Engineer: A lone arginine sits among the uncharged strand residues of this site on a bacterial FlgO domain-containing protein, the target of our helical minibinder.

Target: MNWNMILRAWVALLALSGLAGIQGCASSGDDAPVRPIIRDADLIGQNYQAADALLMRAPWLRERREPLLSATFVDINNLETSSGLGRVIGEQLGSRFAQQGFTVIEIKMRNNIFVREGAGEFALSRSVKEISQSHNAAAVIAGTYAVGRQSVFVNARLIRATDNLVLASYDYVLPLGPDAKALVAAQ

Starting binder: SEEVRREIRRLERRAERAGQRLIALFTLYVSGILSEELYRRGDELIFPRLERVEEIFERGVGSEEARRELEEILSEIEEAYREIVRRLREERQ

Predicted structure:
Amino acid sequence: MNWNMILRAWVALLALSGLAGIQGCASSGDDAPVRPIIRDADLIGQNYQAADALLMRAPWLRERREPLLSATFVDINNLETSSGLGRVIGEQLGSRFAQQGFTVIEIKMRNNIFVREGAGEFALSRSVKEISQSHNAAAVIAGTYAVGRQSVFVNARLIRATDNLVLASYDYVLPLGPDAKALVAAQ
Amino acid sequence: SEEVRREIRRLERRAERAGQRLIALFTLYVSGILSEELYRRGDELIFPRLERVEEIFERGVGSEEARRELEEILSEIEEAYREIVRRLREERQ
């Protein structure tokens, strides 16, 4: 009995087992990635809860007569585009404060400018001047968001416009479901 | 003249986007992301040009000369915005 033949037979078996194992992992079914199903949140409800949380941190705002300003939210990682999501967040936060009895002025470029072509008017000049002179506003509702793989991370703030002091801040997470994705892609 | 109407709508959309970008700069400023210096620079470059855009739309955009002037001003606004964003990215390095 030759030791060299026995030893070579064992090495060949190990090599063949290694090759068979590698080939067994190459099934076509395993090449199809499984994407997680992400459901949308109650976007309105989450934004309303965020507004309520902000107000809980600044209850003295109920005693002010001055309006709140509302501005679009900005995607901090995609400054080259505007999105429907940033506008919806700002509008729904402002809407909740309005439901709570506040006067809310939305900072917009345009109100009814294209209702009458040639007579055009942008609300920007007033909004920019109000920004530059906003010591009369009680606060600004504004903030940012970041789009992750499965989530949108939102930072909402109440800001004193005269010196940019953060009066209240609230962080929350929206799932990146089909509606959230559509809003992120919408301009 | 359907081609002219499409051109006018395209110019209107660009003007709307330019205004939204100025508002976005304000959001970044009050959020503490954009410096007061960069915000003021963006406002100085963009706001007077948006006022001029408004004046042109108010007079009417039927003439090709008016639409060409809009094109030039809107391009200047878009370049100004890109410059502010570029400087912001450099500051965040």
């Amino acid at each position: 009995m030759n030791w060299n033949m026995i030893l070579r037979a064992w090495v060949a078996l190990l090599a063949l087992s290694g090759l068979a194992g590698i080939q067994g992992c190459a099934s076509s079914g395993d090449d199809a990635p499984v994407r997680p199903i992400i459901r949308d949140a109650d976007l309105i409800g989450q934004n309303y809860q965020a507004a309520d949380a902000l107000l809980m941190r600044a209850p003295w705002l109920r005693e002010r007569r001055e309006p709140l300003l509302s501005a679009t939210f900005v995607d901090i990682n995609n400054l080259e585009t505007s999105s429907g999501l940033g506008r919806v967040i700002g509008e729904q936060l402002g809407s909740r404060f309005a439901q709570q009895g506040f006067t809310v002025i939305e900072i917009k470029m345009r109100n009814n400018i294209f209702v009458r072509e040639g007579a055009g008017e942008f609300a920007l000049s007033r909004s920019v001047k109000e920004i530059s002179q906003s010591h009369n506003a009680a606060a600004v509702i504004a903030g940012t968001y970041a789009v992750g793989r499965q989530s949108v991370f939102v930072n909402a703030r109440l800001i004193r416009a005269t010196d940019n002091l953060v009066l209240a801040s609230y962080d929350y997470v929206l799932p990146l479901g089909p509606d959230a994705k559509a809003l992120v892609a919408a301009q | 003249s359907e081609e002219v109407r499409r051109e006018i709508r395209r110019l209107e959309r660009r003007a709307e986007r330019a205004g939204q970008r100025l508002i976005a700069l304000f959001t970044l400023y009050v959020s503490g992301i954009l410096s007061e210096e960069l915000y003021r620079r963006g406002d100085e470059l963009i706001f007077p040009r948006l006022e001029r855009v408004e004046e042109i739309f108010e007079r009417g955009v039927g003439s090709e000369e008016a639409r060409r002037e809009l094109e030039e001003i809107l391009s200047e606004i878009e370049e100004a915005y890109r410059e502010i964003v570029r400087r912001l990215r450099e500051e965040r390095q």

Analyst: Every structure and binding effect here is a computed prediction, not a measurement. Each mutant is compared with the baseline, the best design so far.

Engineer: How do F26Y and Y29H, in helix 1, alter the interaction?

Analyst: The predicted interaction is about the same, so the baseline stays. The binder shifts, and Y26 meets the target's V128 instead of F26's hydrophobic partners A71, I107, I131 and V140. H29 retains a hydrogen bond to the target's N164.

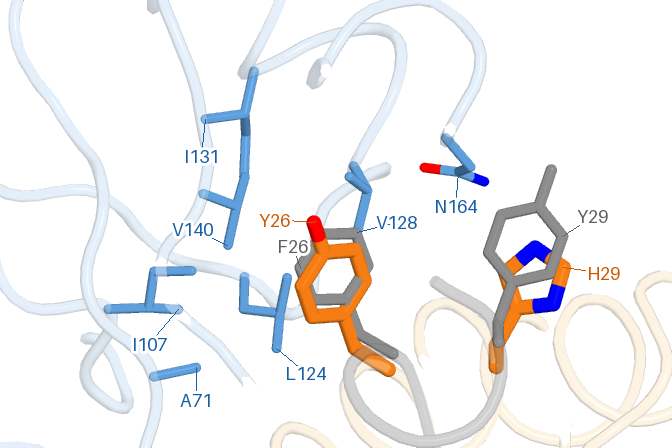
F26Y and Y29H near target residues A71, I107, V128 and N164, with old side chains gray, new ones orange and the target blue. Only one of the repeated predictions is pictured each time, with dashes for its possible hydrogen bonds; the description keeps to bonds found in a majority of the models.

Engineer: Does F26A, with V53L, F57L and R59S in helix 2, improve or worsen binding?

Analyst: It worsens predicted binding greatly. A26 only grazes the target's V128, and the pose moves. Losing the ring plausibly leaves a hydrophobic patch uncovered, though the other three positions, which have no lasting target contact, could matter too.

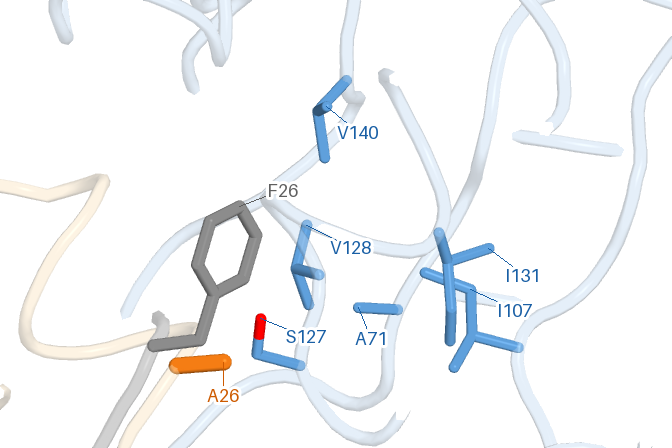
F26A near target residues A71, I107, V128 and V140.

Engineer: Do E54V and E58N, in helix 2, make a better or worse binder?

Analyst: Neither; the modelled binder stays comparable, and we keep the baseline. Neither glutamate has a steady partner, nor does V54, while N58 just brushes the target's F114 and V115.

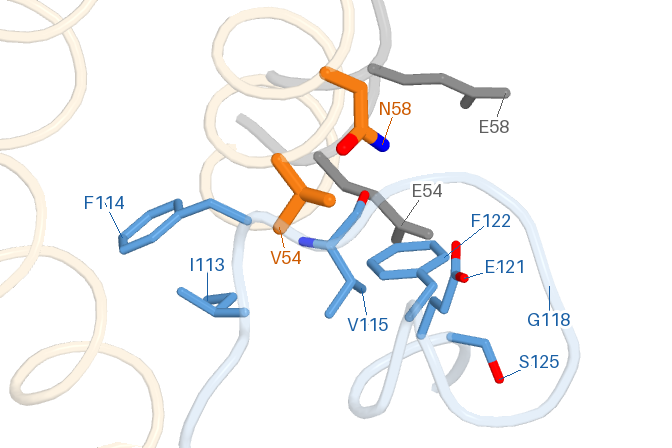
E54V and E58N near target residues F114 and V115.

Engineer: What do E16P, I23F, L50F and V53K do to the interaction?

Analyst: The computed interaction is sharply diminished. F23 takes up the target's A71 and I107, which the binder's F26 loses, and F50 trades the target's M109 for L124. The larger ring may displace F26, and proline may distort helix 1, but neither is tested alone.

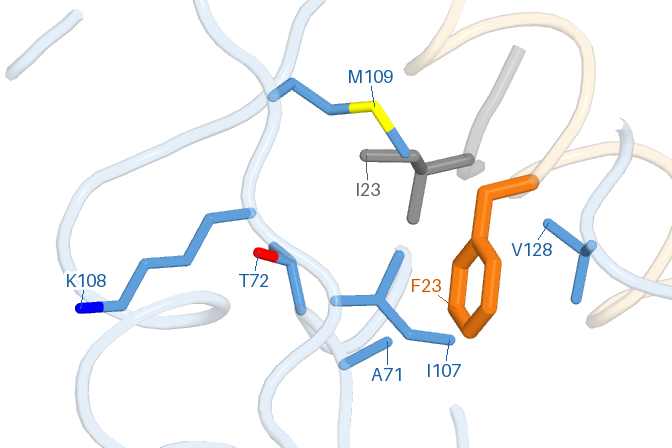
I23F near target residues A71, I107, K108 and V128.

Engineer: Do Q20L, L22Y, F26A and V30E, all in helix 1, help or hurt?

Analyst: They hurt predicted binding badly, and no reliable pose emerges. I can only infer why: the ring at 26 is gone again, and a charge replaces the valine that lay against the target's hydrophobic I159.

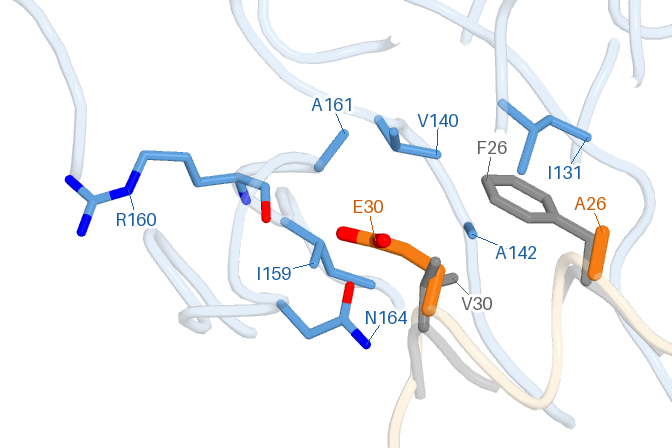
V30E and F26A, laid onto the earlier design's pose, near target residues V140, I159 and N164.

Engineer: Is the binder better or worse with F26W and E51R?

Analyst: Better, by prediction, and this becomes the baseline. In a shifted pose, W26 leaves the target's A71, I107 and I131, covers V128, V140, A142 and I159, and hydrogen-bonds to N164. Tryptophan's broad ring and NH donor seem suited to this mixed surface. R51 in helix 2 also gains a contact, with the target's S125, so either may contribute.

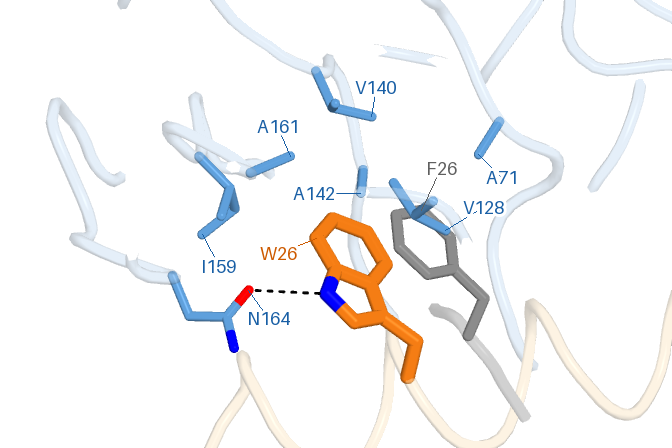
F26W near target residues V140, A142, I159 and N164.

Engineer: How do Q20E, S31F, D43K and V53I change the interaction?

Analyst: The modelled interaction is enhanced, and all four join the baseline. In helix 1, E20 leaves the target's M109 for T72, a hydrogen bond to S82 and a salt bridge with R87. Where serine hardly reached, F31 lies across the target's G143, T144, N155 and R157; glycine's missing side chain probably makes room. In helix 2, the previously unengaged position 43 pairs with the target's E121, and I53 meets M109. The pose shifts too, and no single substitution can claim the gain.

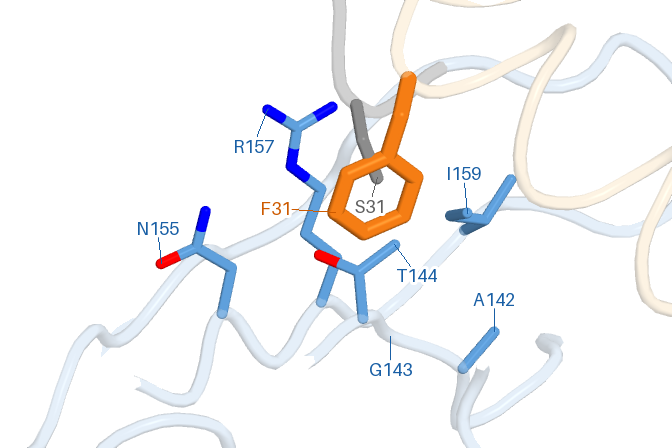
S31F near target residues G143, T144, N155 and R157.

Engineer: Do W26Y, V30A, F31S and F47M improve or worsen binding?

Analyst: They worsen it greatly in the prediction. Y26 keeps the bond to the target's N164 but loses E121, A142 and I159. A30 loses N164, and S31 scarcely reaches the strands. In helix 2, M47 gives up the target's F114, V115 and R116. Shrinking so many side chains probably leaves the interface underfilled.

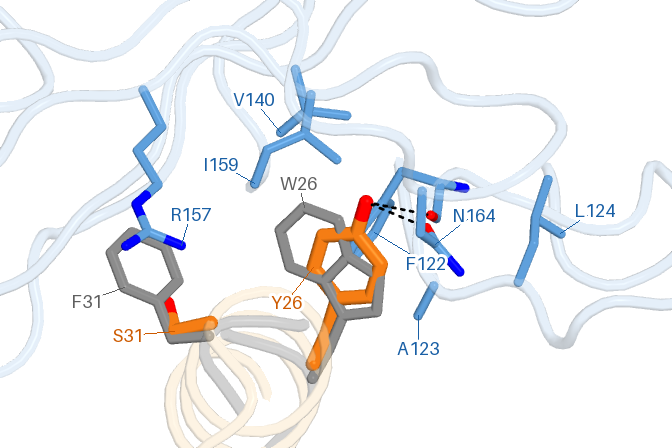
W26Y and F31S near target residues F122, V140, R157 and N164.

Engineer: Do R21L, T27I, F47M and Y81F give a better or worse binder?

Analyst: A worse one, as modelled. M47 has no steady partner, and F81 in helix 3 lacks the hydroxyl that bonded to the target's L79 backbone. I27 trades the target's G143 for A142, and L21 loses a faint touch on E80. The binder's E20 also loses its salt bridge as the pose moves, so several causes are possible.

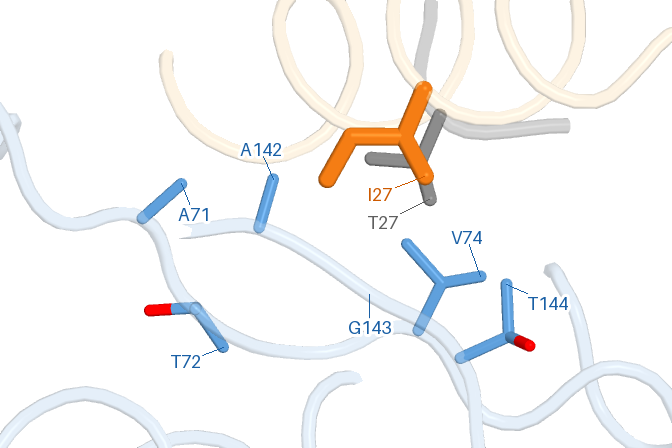
T27I near target residues V74, A142 and G143.

Engineer: What is the effect of E16Q and F31L, in helix 1?

Analyst: The predicted interaction is diminished. E16 lay against the target's K108 and M109 and hydrogen-bonded to the backbone of M109 and R110; Q16 only skims M109. L31 barely reaches the target's T144 and R157. Both the carboxylate and the flat ring may be missed.

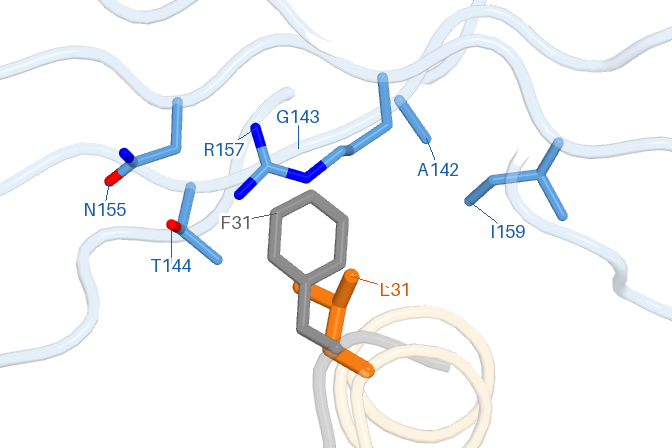
F31L near target residues G143, T144, N155 and R157.

Engineer: Do I23S, L28I, F31L and L88M help or hurt binding?

Analyst: They hurt it severely in the model. S23 abandons the target's I107 and F122 for M109, and L31 keeps G143 but moves toward A142 and I159. I28 adds the target's V74 and M88 sits closer against L79, which evidently cannot compensate. The binder's E16 also loses contacts in the altered pose.

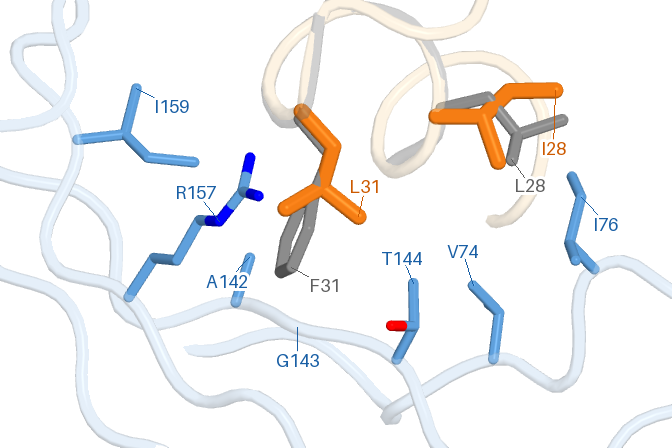
F31L and L28I, with the old binder laid onto the new pose, near target residues V74, A142, G143 and I159.

Engineer: Is the binder better or worse with W26H and F31E?

Analyst: Worse, by prediction. H26 still bonds to the target's N164 but loses V140, A142 and I159. E31 gains a salt bridge with the target's R157 while losing G143 and N155. Polar pairing apparently cannot replace the coverage of the two larger rings.

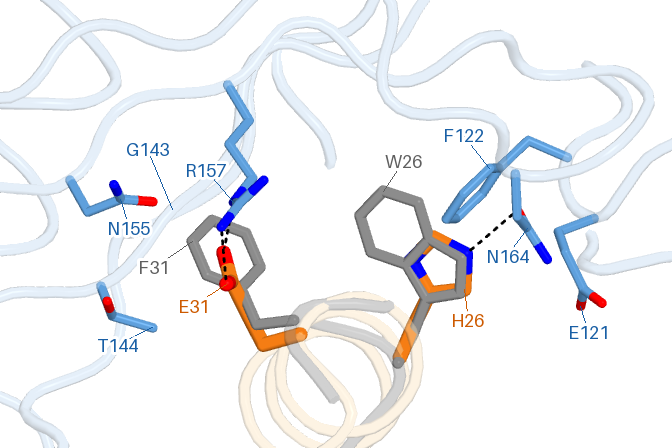
W26H and F31E near target residues F122, R157 and N164.

Engineer: How do R21Y, A24F, L28F and I33Y affect the interaction?

Analyst: The computed interaction is diminished. F24 extends from the target's V74 to L79, T81 and S82, and F28 adds V74 and I76. Y33, in the binder's loop, rests more fully on I76, while Y21 remains marginal. But the binder's E20 loses its bridge to R87, and I23 loses F122. The added bulk may disturb neighboring contacts.

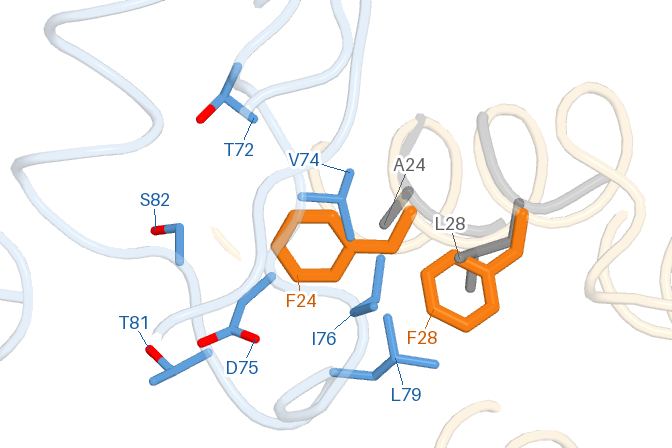
L28F and A24F near target residues V74, I76, L79 and S82.

Engineer: Do V30I and E54R improve or worsen binding?

Analyst: Neither; they look neutral in the prediction, and the baseline stands. I30 keeps the target's I159 and N164. R54 retains the hydrogen bond to the target's N112, adds one to the M109 backbone and reaches F114 and V128. The contacts do not explain why this brings no gain.

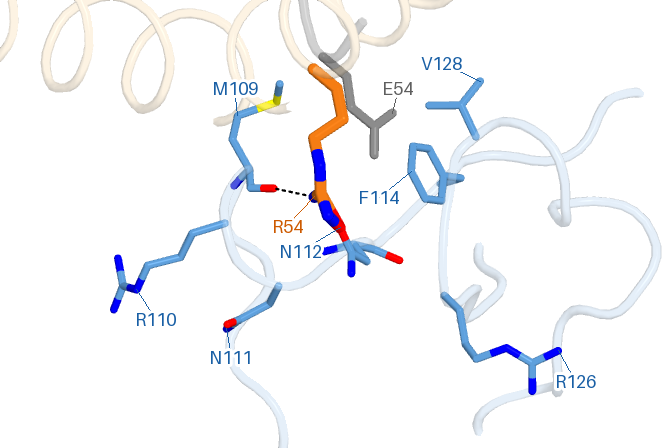
E54R near target residues M109, N112, F114 and V128.

Engineer: Do E20M and W26Y make a better or worse binder?

Analyst: The expected binding is worse. M20 touches the target's T72 and K108 but loses the polar links to S82 and R87. Y26 keeps only its bond to the target's N164, and the binder's E16 loses its backbone bonds. Either substitution could be responsible.

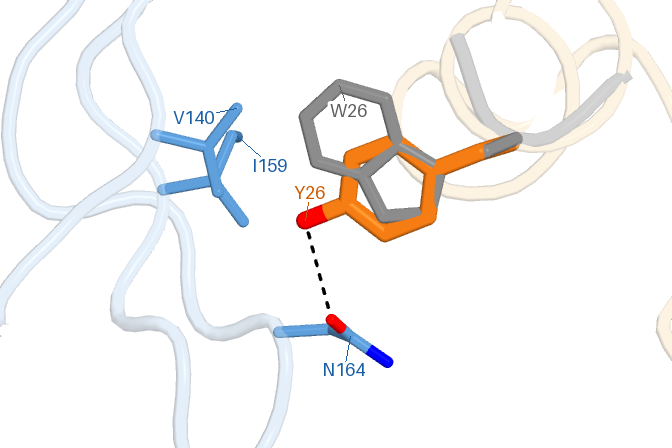
W26Y, with the old binder laid onto the new pose, near target residues V140, I159 and N164.

Engineer: Which design is best overall?

Analyst: The one carrying Q20E, F26W, S31F, D43K, E51R and V53I. It is predicted to bind far better than the start, with a confidently modelled interface.

Final binder: SEEVRREIRRLERRAERAGERLIALWTLYVFGILSEELYRRGKELIFPRLRRIEEIFERGVGSEEARRELEEILSEIEEAYREIVRRLREERQ

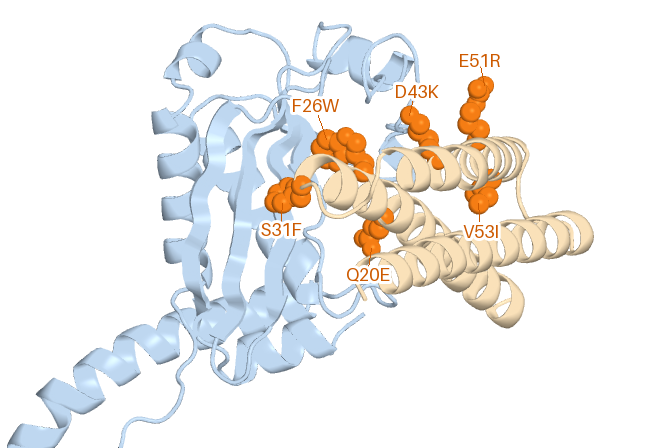
The whole final complex, with the target pale blue, the binder pale orange and side chains that differ from the start as orange spheres.

Engineer: So what does this target want from a binder?

Analyst: The predictions favor a helix 1 with two large rings: tryptophan at 26, covering the target's V140, A142 and I159 while bonding to N164, and phenylalanine at 31, over G143 and R157. Around them they favor isoleucine at 23, valine or isoleucine at 30, and glutamates at 16 and 20, facing the target's M109–R110 backbone and R87 respectively.

Support comes from the binder's F47 against the target's F114–R116 loop, K43 paired with E121, L50 and I53 against M109, and Y81 bonded to the L79 backbone. Position 54 appears tolerant.

The predictions argue against shrinking 26 or 31, trading those rings for polar pairing, removing the two glutamates, or crowding 24 and 28 with aromatics. Because the substitutions come in groups, each preference remains an inference.